The target is an NAD(P)-binding domain-containing protein from Thermus scotoductus, possibly a single domain of it: MLGLIGLGRMGLSMAKRWRARSLPVVGYDPDLEAQARARKEGIRVASSLADLAGQLTSPKTFWLMVPAGAVDSVLEGLAPYLSPEDLVVDGGNSFYRESQRRGEALAQKGVGFVDVGVSGFPG

The starting design is a 69-residue minibinder: MTEEEKEKLKKYLKNKKILEGIGYEVILKGDTLIIINDKQIITMKRLNIELLVFITDFVVYQYELEQNQ

Predicted complex (target, then binder):
Amino acid sequence: MLGLIGLGRMGLSMAKRWRARSLPVVGYDPDLEAQARARKEGIRVASSLADLAGQLTSPKTFWLMVPAGAVDSVLEGLAPYLSPEDLVVDGGNSFYRESQRRGEALAQKGVGFVDVGVSGFPG
Amino acid sequence: MTEEEKEKLKKYLKNKKILEGIGYEVILKGDTLIIINDKQIITMKRLNIELLVFITDFVVYQYELEQNQ
Repeated sequence: MLGLIGLGRMGLSMAKRWRARSLPVVGYDPDLEAQARARKEGIRVASSLADLAGQLTSPKTFWLMVPAGAVDSVLEGLAPYLSPEDLVVDGGNSFYRESQRRGEALAQKGVGFVDVGVSGFPG
Repeated sequence: MTEEEKEKLKKYLKNKKILEGIGYEVILKGDTLIIINDKQIITMKRLNIELLVFITDFVVYQYELEQNQ
């Protein structure tokens, strides 16, 4: 079970793809309209970050599909729910140096960080 | 290996074959996954079989989106 944070066009599109391939996803977005659109498409949607974390089995994986400028805010909101061996995946277009900083900060808590976005890599 | 794990392994191998066909190398060595082409490298450690499927499916999807632009 993977927690998907960010249900805009890209996040919703990915959630639908993973669901169609029987890959279990629980979504979350602070925007109630985004939540409603995702539920209409059959995506399981949590009501809060606390609810999202509570639906995941440890070690938890959180996959972020948010604008690069929102990543730090999401990480701050997740901090109470992150435990050693948890993983955060940034699927958005973050800059390499920001991804490196975030990875180092999370590693101090035993939490993994991976940036898998296709743009914003070195080069 | 459970039937569920076998099913996920099949999905991973299908995605791996797709990625190799479009110019990626997909290397799973121990608990480390490396996905690499001429523009990017993704390295992940301590993977489980479910996460292998999620990540490879994501990379396939990103390629599909690029082909439609």

The site is a largely hydrophobic surface around target M14, W18, L23, W63, L87 and V116, with charged R17, R21 and E85 at its edges. The binder covers it mainly with helix 2, helped by strand 3. All structures and outcomes here are inferred from computed predictions of the interface rather than measured.

Each trial alters the parent sequence, the best binder so far. Residues are the binder's unless marked as the target's.

## Trial 1: I42P/E50Q/F58I

I42 on strand 3 touches target V116. On helix 2, E50 hydrogen-bonds to the target M1 backbone, and F58 nestles among target M14, W18, W63, M65, G91 and V116. Predicted binding is sharply reduced, and the pose is uncertain. Isoleucine may underfill the ring's pocket, while proline could disrupt the strand.

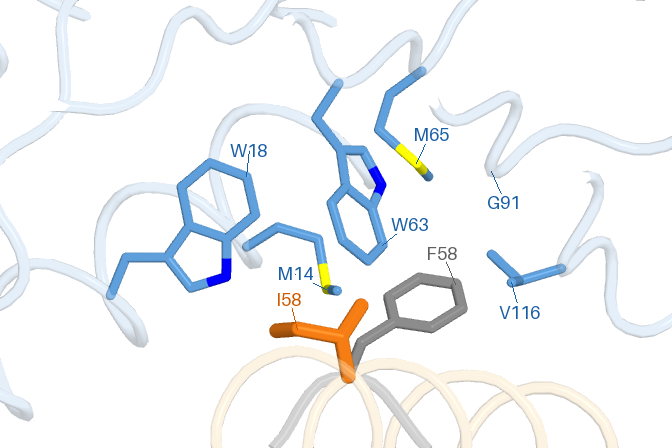
F58I near target M14, W18, W63 and M65, with the old side chain gray, the new one orange and target residues blue. Dashes in these pictures mark polar contacts in a single prediction; the text counts only contacts that most of the models share.

## Trial 2: V53I/D57A/V60I

Along helix 2, V53 meets target L23, D57 forms salt bridges with target R17 and R21, and V60 grazes target R17. The variant ranks worse, with no reliable pose. Alanine may give up those bridges without adding enough packing, though either isoleucine could also contribute.

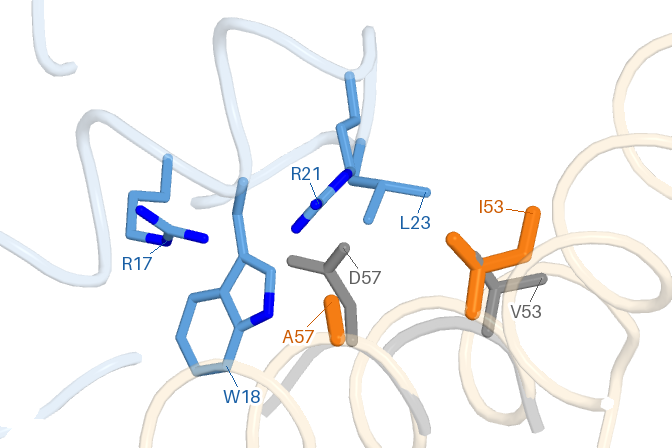
D57A and V53I beside target R17, W18, R21 and L23.

## Trial 3: F54M/D57Y/E64Y

F54 on helix 2 lies among target L2, W18, L23, P24 and V25, while D57 and E64 both pair with target R17. A large predicted loss follows. The binder cannot be placed reliably, but removing a well-surrounded ring and two complementary charges is a plausible cause.

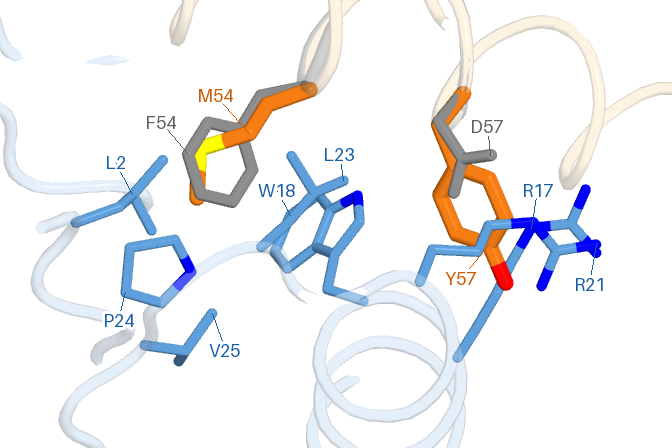
F54M and D57Y overlaid on the parent's pose, near target L2, R17, W18, R21 and L23.

## Trial 4: E50F/F54V/E64F

E50 and F54 both touch target P24, and E64 pairs with target R17. Predicted affinity decreases. F50 rests against target M1, L2, L23 and P24, but F64 finds no lasting partner. V54 contacts target W18, L23 and W63 while losing target L2, P24 and V25. The added rings may not compensate for a smaller anchor and lost polar bonds.

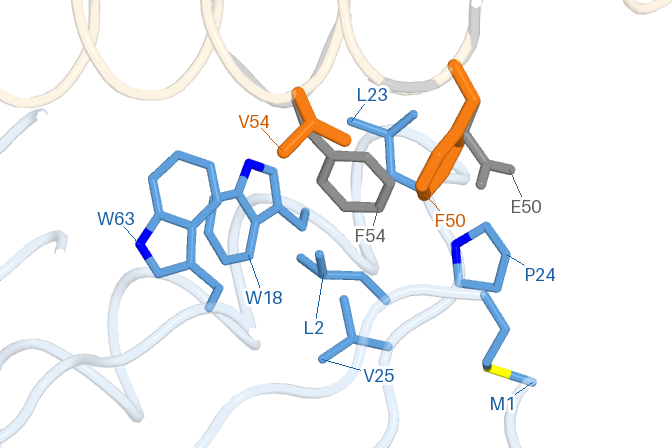
F54V and E50F among target M1, L2, W18, L23 and P24.

## Trial 5: R46D/E64D/L65A

Loop residue R46 forms a salt bridge with target E85. Late in helix 2, E64 pairs with target R17 and L65 touches target M10. Predicted affinity is lower. D46 and A65 lose their partners, and D64 only brushes target R17. Shorter side chains probably sacrifice more than a new contact between M44 and target V116 recovers.

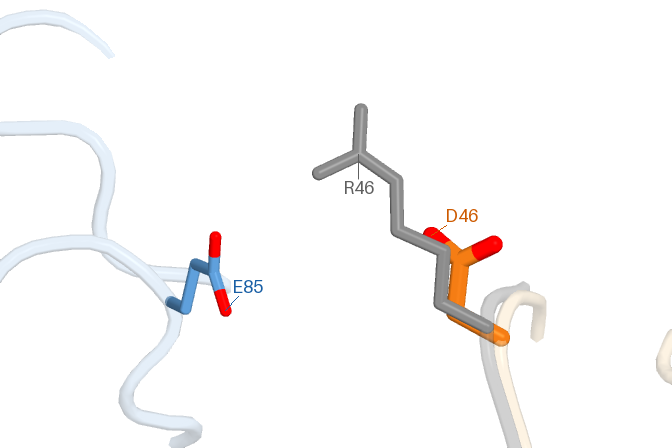
R46D beside target E85.

## Trial 6: E50M/L51K/E64I

E50 and E64 make polar bonds to target M1 and R17, respectively, and L51 on helix 2 leans on target L87. This combination ranks worse, leaving the pose unresolved. Lysine may be costly to bury against leucine, and neither glutamate's replacement can reproduce its polar bond.

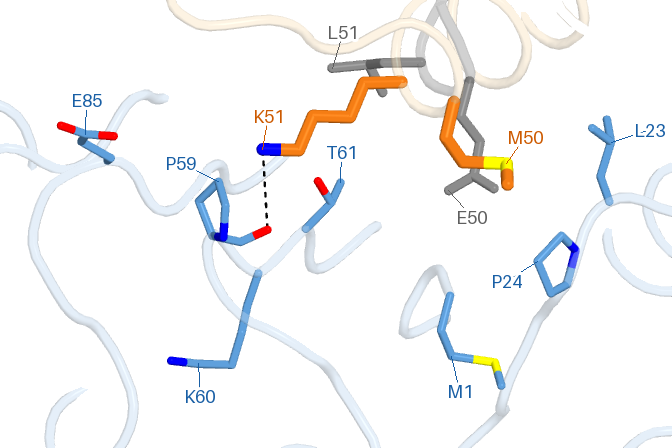
L51K and E50M near target M1, P24, T61 and E85.

## Trial 7: R46D/D57Q/E66R

R46 pairs with target E85 and D57 with target R17 and R21, whereas E66 on helix 2 has no regular partner. Predicted binding is reduced. Without a dependable pose, one inference is that lost charge pairing matters, especially if D46 repels target E85.

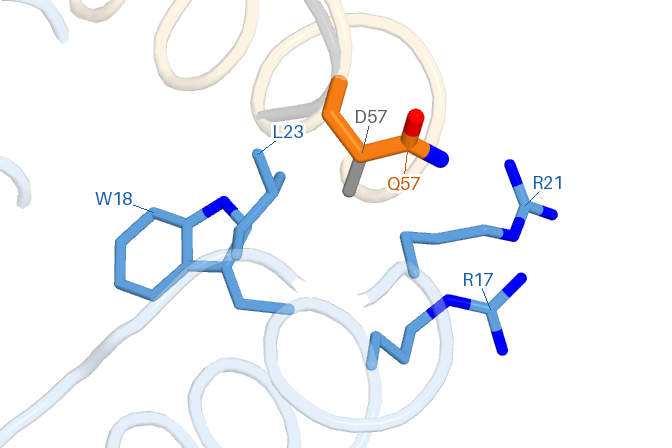
D57Q beside target R17, W18, R21 and L23.

## Trial 8: E4K/G30K/Y61F

E4 on helix 1 and G30 in a loop make no sustained target contact. Y61 on helix 2 lies against target S13, M14 and R17, hydrogen-bonding to the serine. Predicted binding is essentially unchanged, so the parent sequence stays. F61 keeps the same neighbors, suggesting that the hydroxyl adds little here.

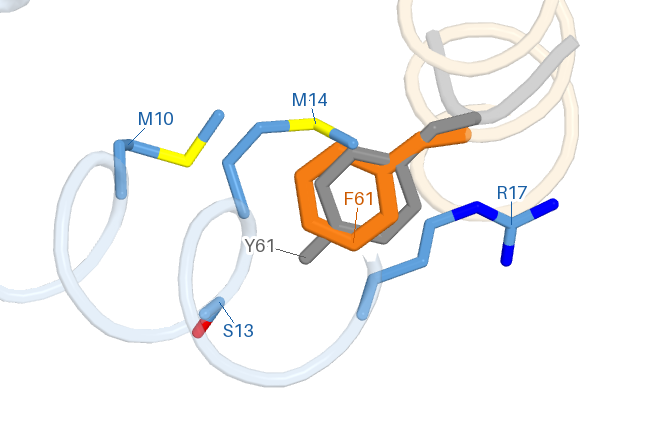
Y61F beside target M10, S13, M14 and R17.

## Trial 9: E50R/I55M/Q62L

On helix 2, E50 contacts target M1 and P24, I55 meets target W63, and Q62 skims target M10 and M14. The result is a predicted loss. No trustworthy pose emerges, so the contacts cannot explain it.

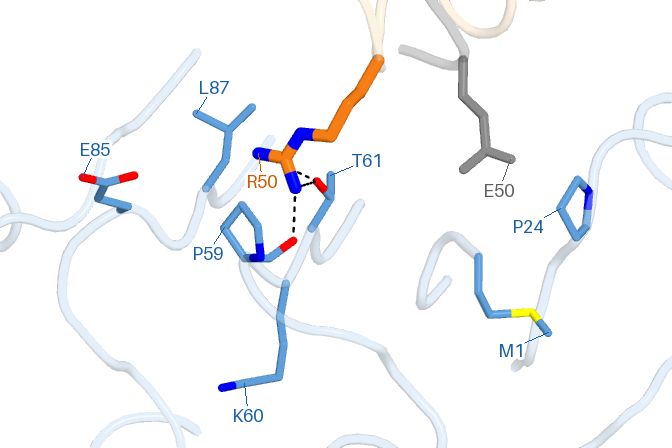
E50R near target M1, P24, K60 and E85.

## Trial 10: T43Q/F54Y/V59L

T43 on strand 3 and V59 on helix 2 lack regular target contacts, while F54 sits among target L2, W18, L23, P24 and V25. Predicted affinity increases greatly, and this becomes the parent sequence.

Y54 retains most of the ring's packing and adds hydrogen bonds involving backbone atoms with target W18 and P24. Q43 grazes target V114, L59 grazes target V116, and Q40 gains a hydrogen bond to the target G117 backbone. Tyrosine plausibly suits a hydrophobic pocket edged with polar backbone, although its effect is not isolated.

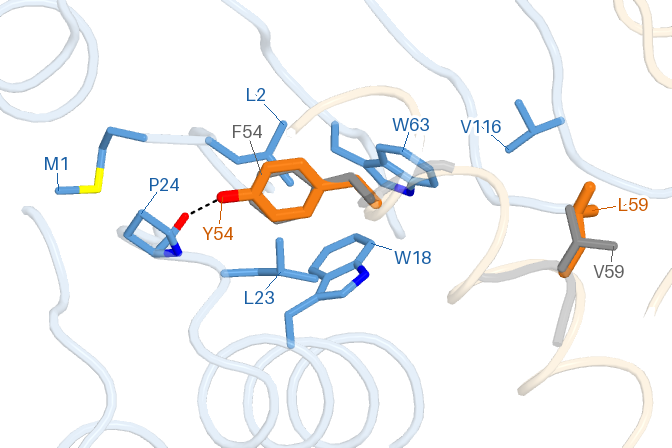
F54Y and V59L with target L2, W18, L23, P24 and V116.

## Trial 11: Q43I/I49V/Q62K

Q43 lightly touches target V114, Q62 brushes target M10, and I49 on helix 2 has no lasting target contact. The variant ranks worse than the new parent sequence. K62 skims target M10, N93 and G117, and M44 loses contact with target L87. These small changes offer no clear explanation.

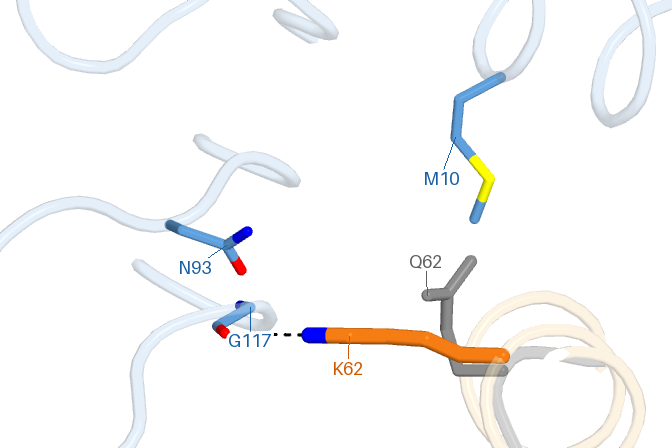
Q62K near target M10, N93 and G117.

## Trial 12: L51V/D57V/E64Q

L51 touches target L87, D57 lies against target W18 while bridging target R17 and R21, and E64 also pairs with target R17. Predicted binding is greatly improved, and all three substitutions join the parent sequence.

V51 contacts target T61 and L87, V57 rests on target W18, and Q64 disengages. The salt bridges from positions 46, 57 and 64 disappear, as does K11's hydrogen bond to target R21. Meanwhile L47, N48 and I55 gain contacts with target E85, L87 and V116, respectively. Compact nonpolar side chains may allow a closer fit worth more than exposed charge pairs, a trade that alanine, tyrosine and glutamine at 57 perhaps could not make in their combinations.

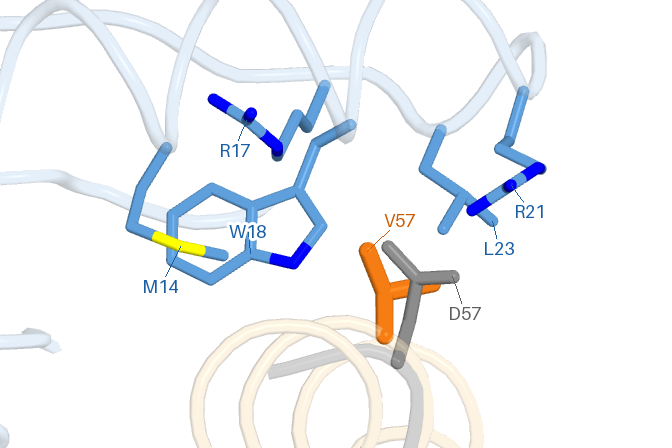
D57V among target M14, R17, W18, R21 and L23.

## Trial 13: K39I/L47K/I55N

In the loops, K39 shares a backbone hydrogen bond with target F121, and L47 touches target P59 and E85. I55 meets target W63 and V116. Predicted affinity falls steeply, and the pose is uncertain. Polar asparagine between hydrophobic neighbors is one likely cost, though the loop changes may matter too.

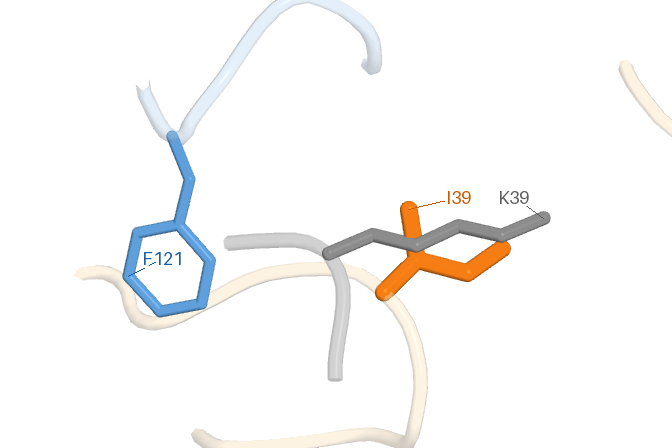
K39I overlaid on the parent's pose, beside target F121.

## Trial 14: L47I/N48L/L59F

L47 contacts target P59 and E85, its loop neighbor N48 touches target L87, and L59 grazes target V116. This variant ranks far worse. F59 presses on target V116 and R46 regains its salt bridge, but I47 and L48 disengage and Q40 loses its bond to target G117. The loop's fit may depend more on shape than on hydrophobicity.

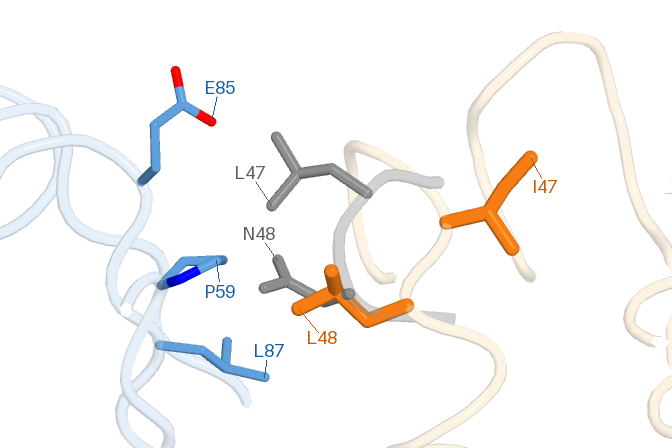
N48L and L47I near target P59, E85 and L87.

## Trial 15: I41L/V51L/V57D

I41 on strand 3 touches target F121, V51 meets target T61 and L87, and V57 rests on target W18. Predicted affinity is much lower. L41 keeps its partner and D57 recovers its salt bridges, but the contacts gained by L47, N48 and I55 in trial 12 vanish. This reversal suggests that one or both valines support that fit, though I41L could contribute to the loss.

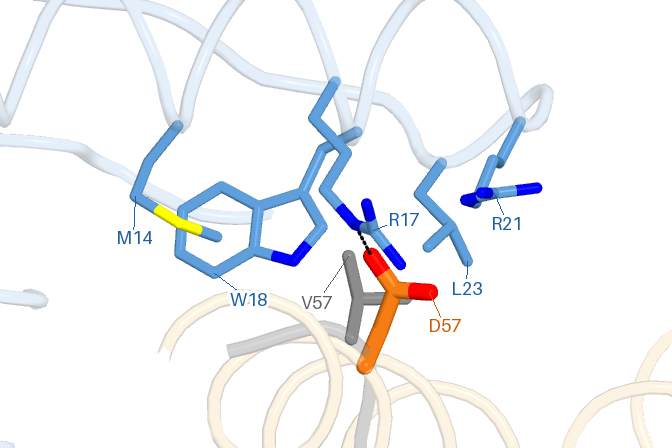
V57D among target M14, R17, W18, R21 and L23.

## Trial 16: K39N/I42Y/Y61F

K39 bonds to the target F121 backbone, I42 touches target V116, and Y61 lies against target M10, M14 and R17. Predicted binding is strongly reduced. The binder shifts, N39 and Y42 lose contact, and Q40 loses its bonds to target V116 and G117, despite new contacts from Q64 and L65. Because Y61F was tolerated in trial 8, the changes around strand 3 are likelier causes.

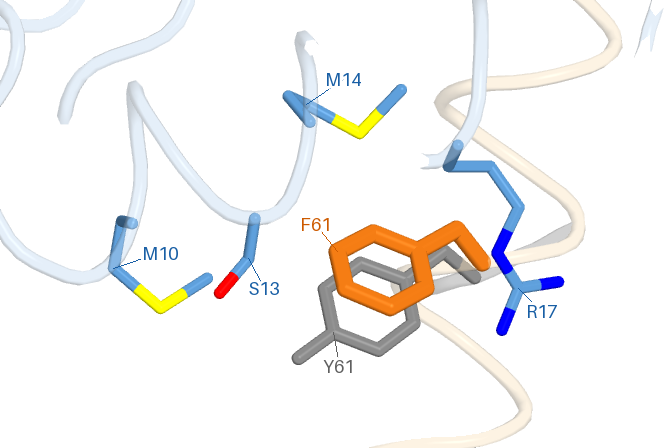
Y61F near target M10, S13, M14 and R17.

## Trial 17: K39F/N48V/V53W

K39, N48 and V53 contact target F121, L87 and L23, respectively. The predicted loss is large, with no dependable pose. Tryptophan may crowd the helix against the target, or the other substitutions may reshape the loops.

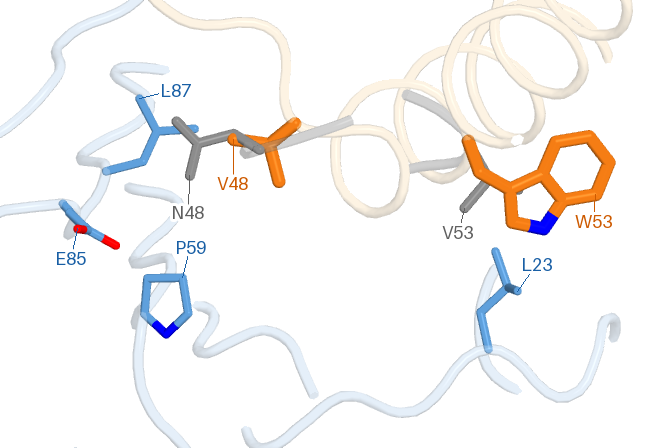
N48V and V53W with target L23, P59, E85 and L87.

## What the target wants

The best design comes from trial 12, carries T43Q/L51V/F54Y/D57V/V59L/E64Q and ranks far better than the start: MTEEEKEKLKKYLKNKKILEGIGYEVILKGDTLIIINDKQIIQMKRLNIEVLVYITVFLVYQYQLEQNQ

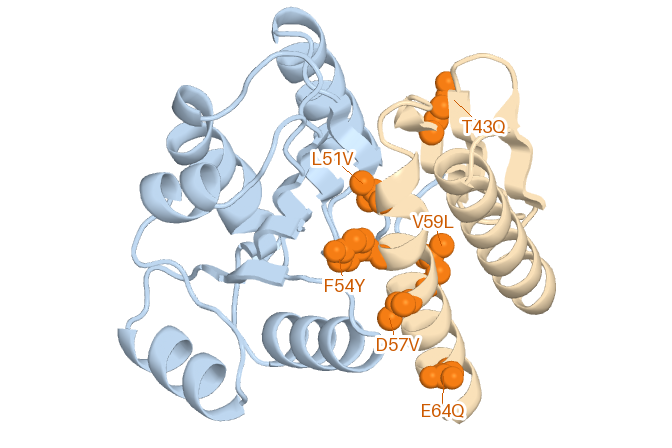
The final complex, with the target pale blue, the binder pale orange and side chains that differ from the start as orange spheres.

The predictions favor an aromatic core on helix 2: Y54 by target W18 and the target P24 backbone, F58 by target M14, W63 and M65, and a ring at 61, whose hydroxyl appears optional. Around it they favor compact hydrophobic residues, namely V51, V53, I55 and V57, against target L87, L23, W63 and W18, respectively.

Beside the helix, they favor keeping the hydrogen bonds from K39 and Q40 to the target backbone, aliphatic I41 and I42 against target F121 and V116, and the snug loop at L47 and N48. Since substitutions always came in groups, advice on single positions is tentative. Still, the predictions argue against shrinking the aromatic anchors, putting polar residues at 51 or 55, placing proline or a bulky ring at 42, or preserving edge salt bridges at the expense of packing.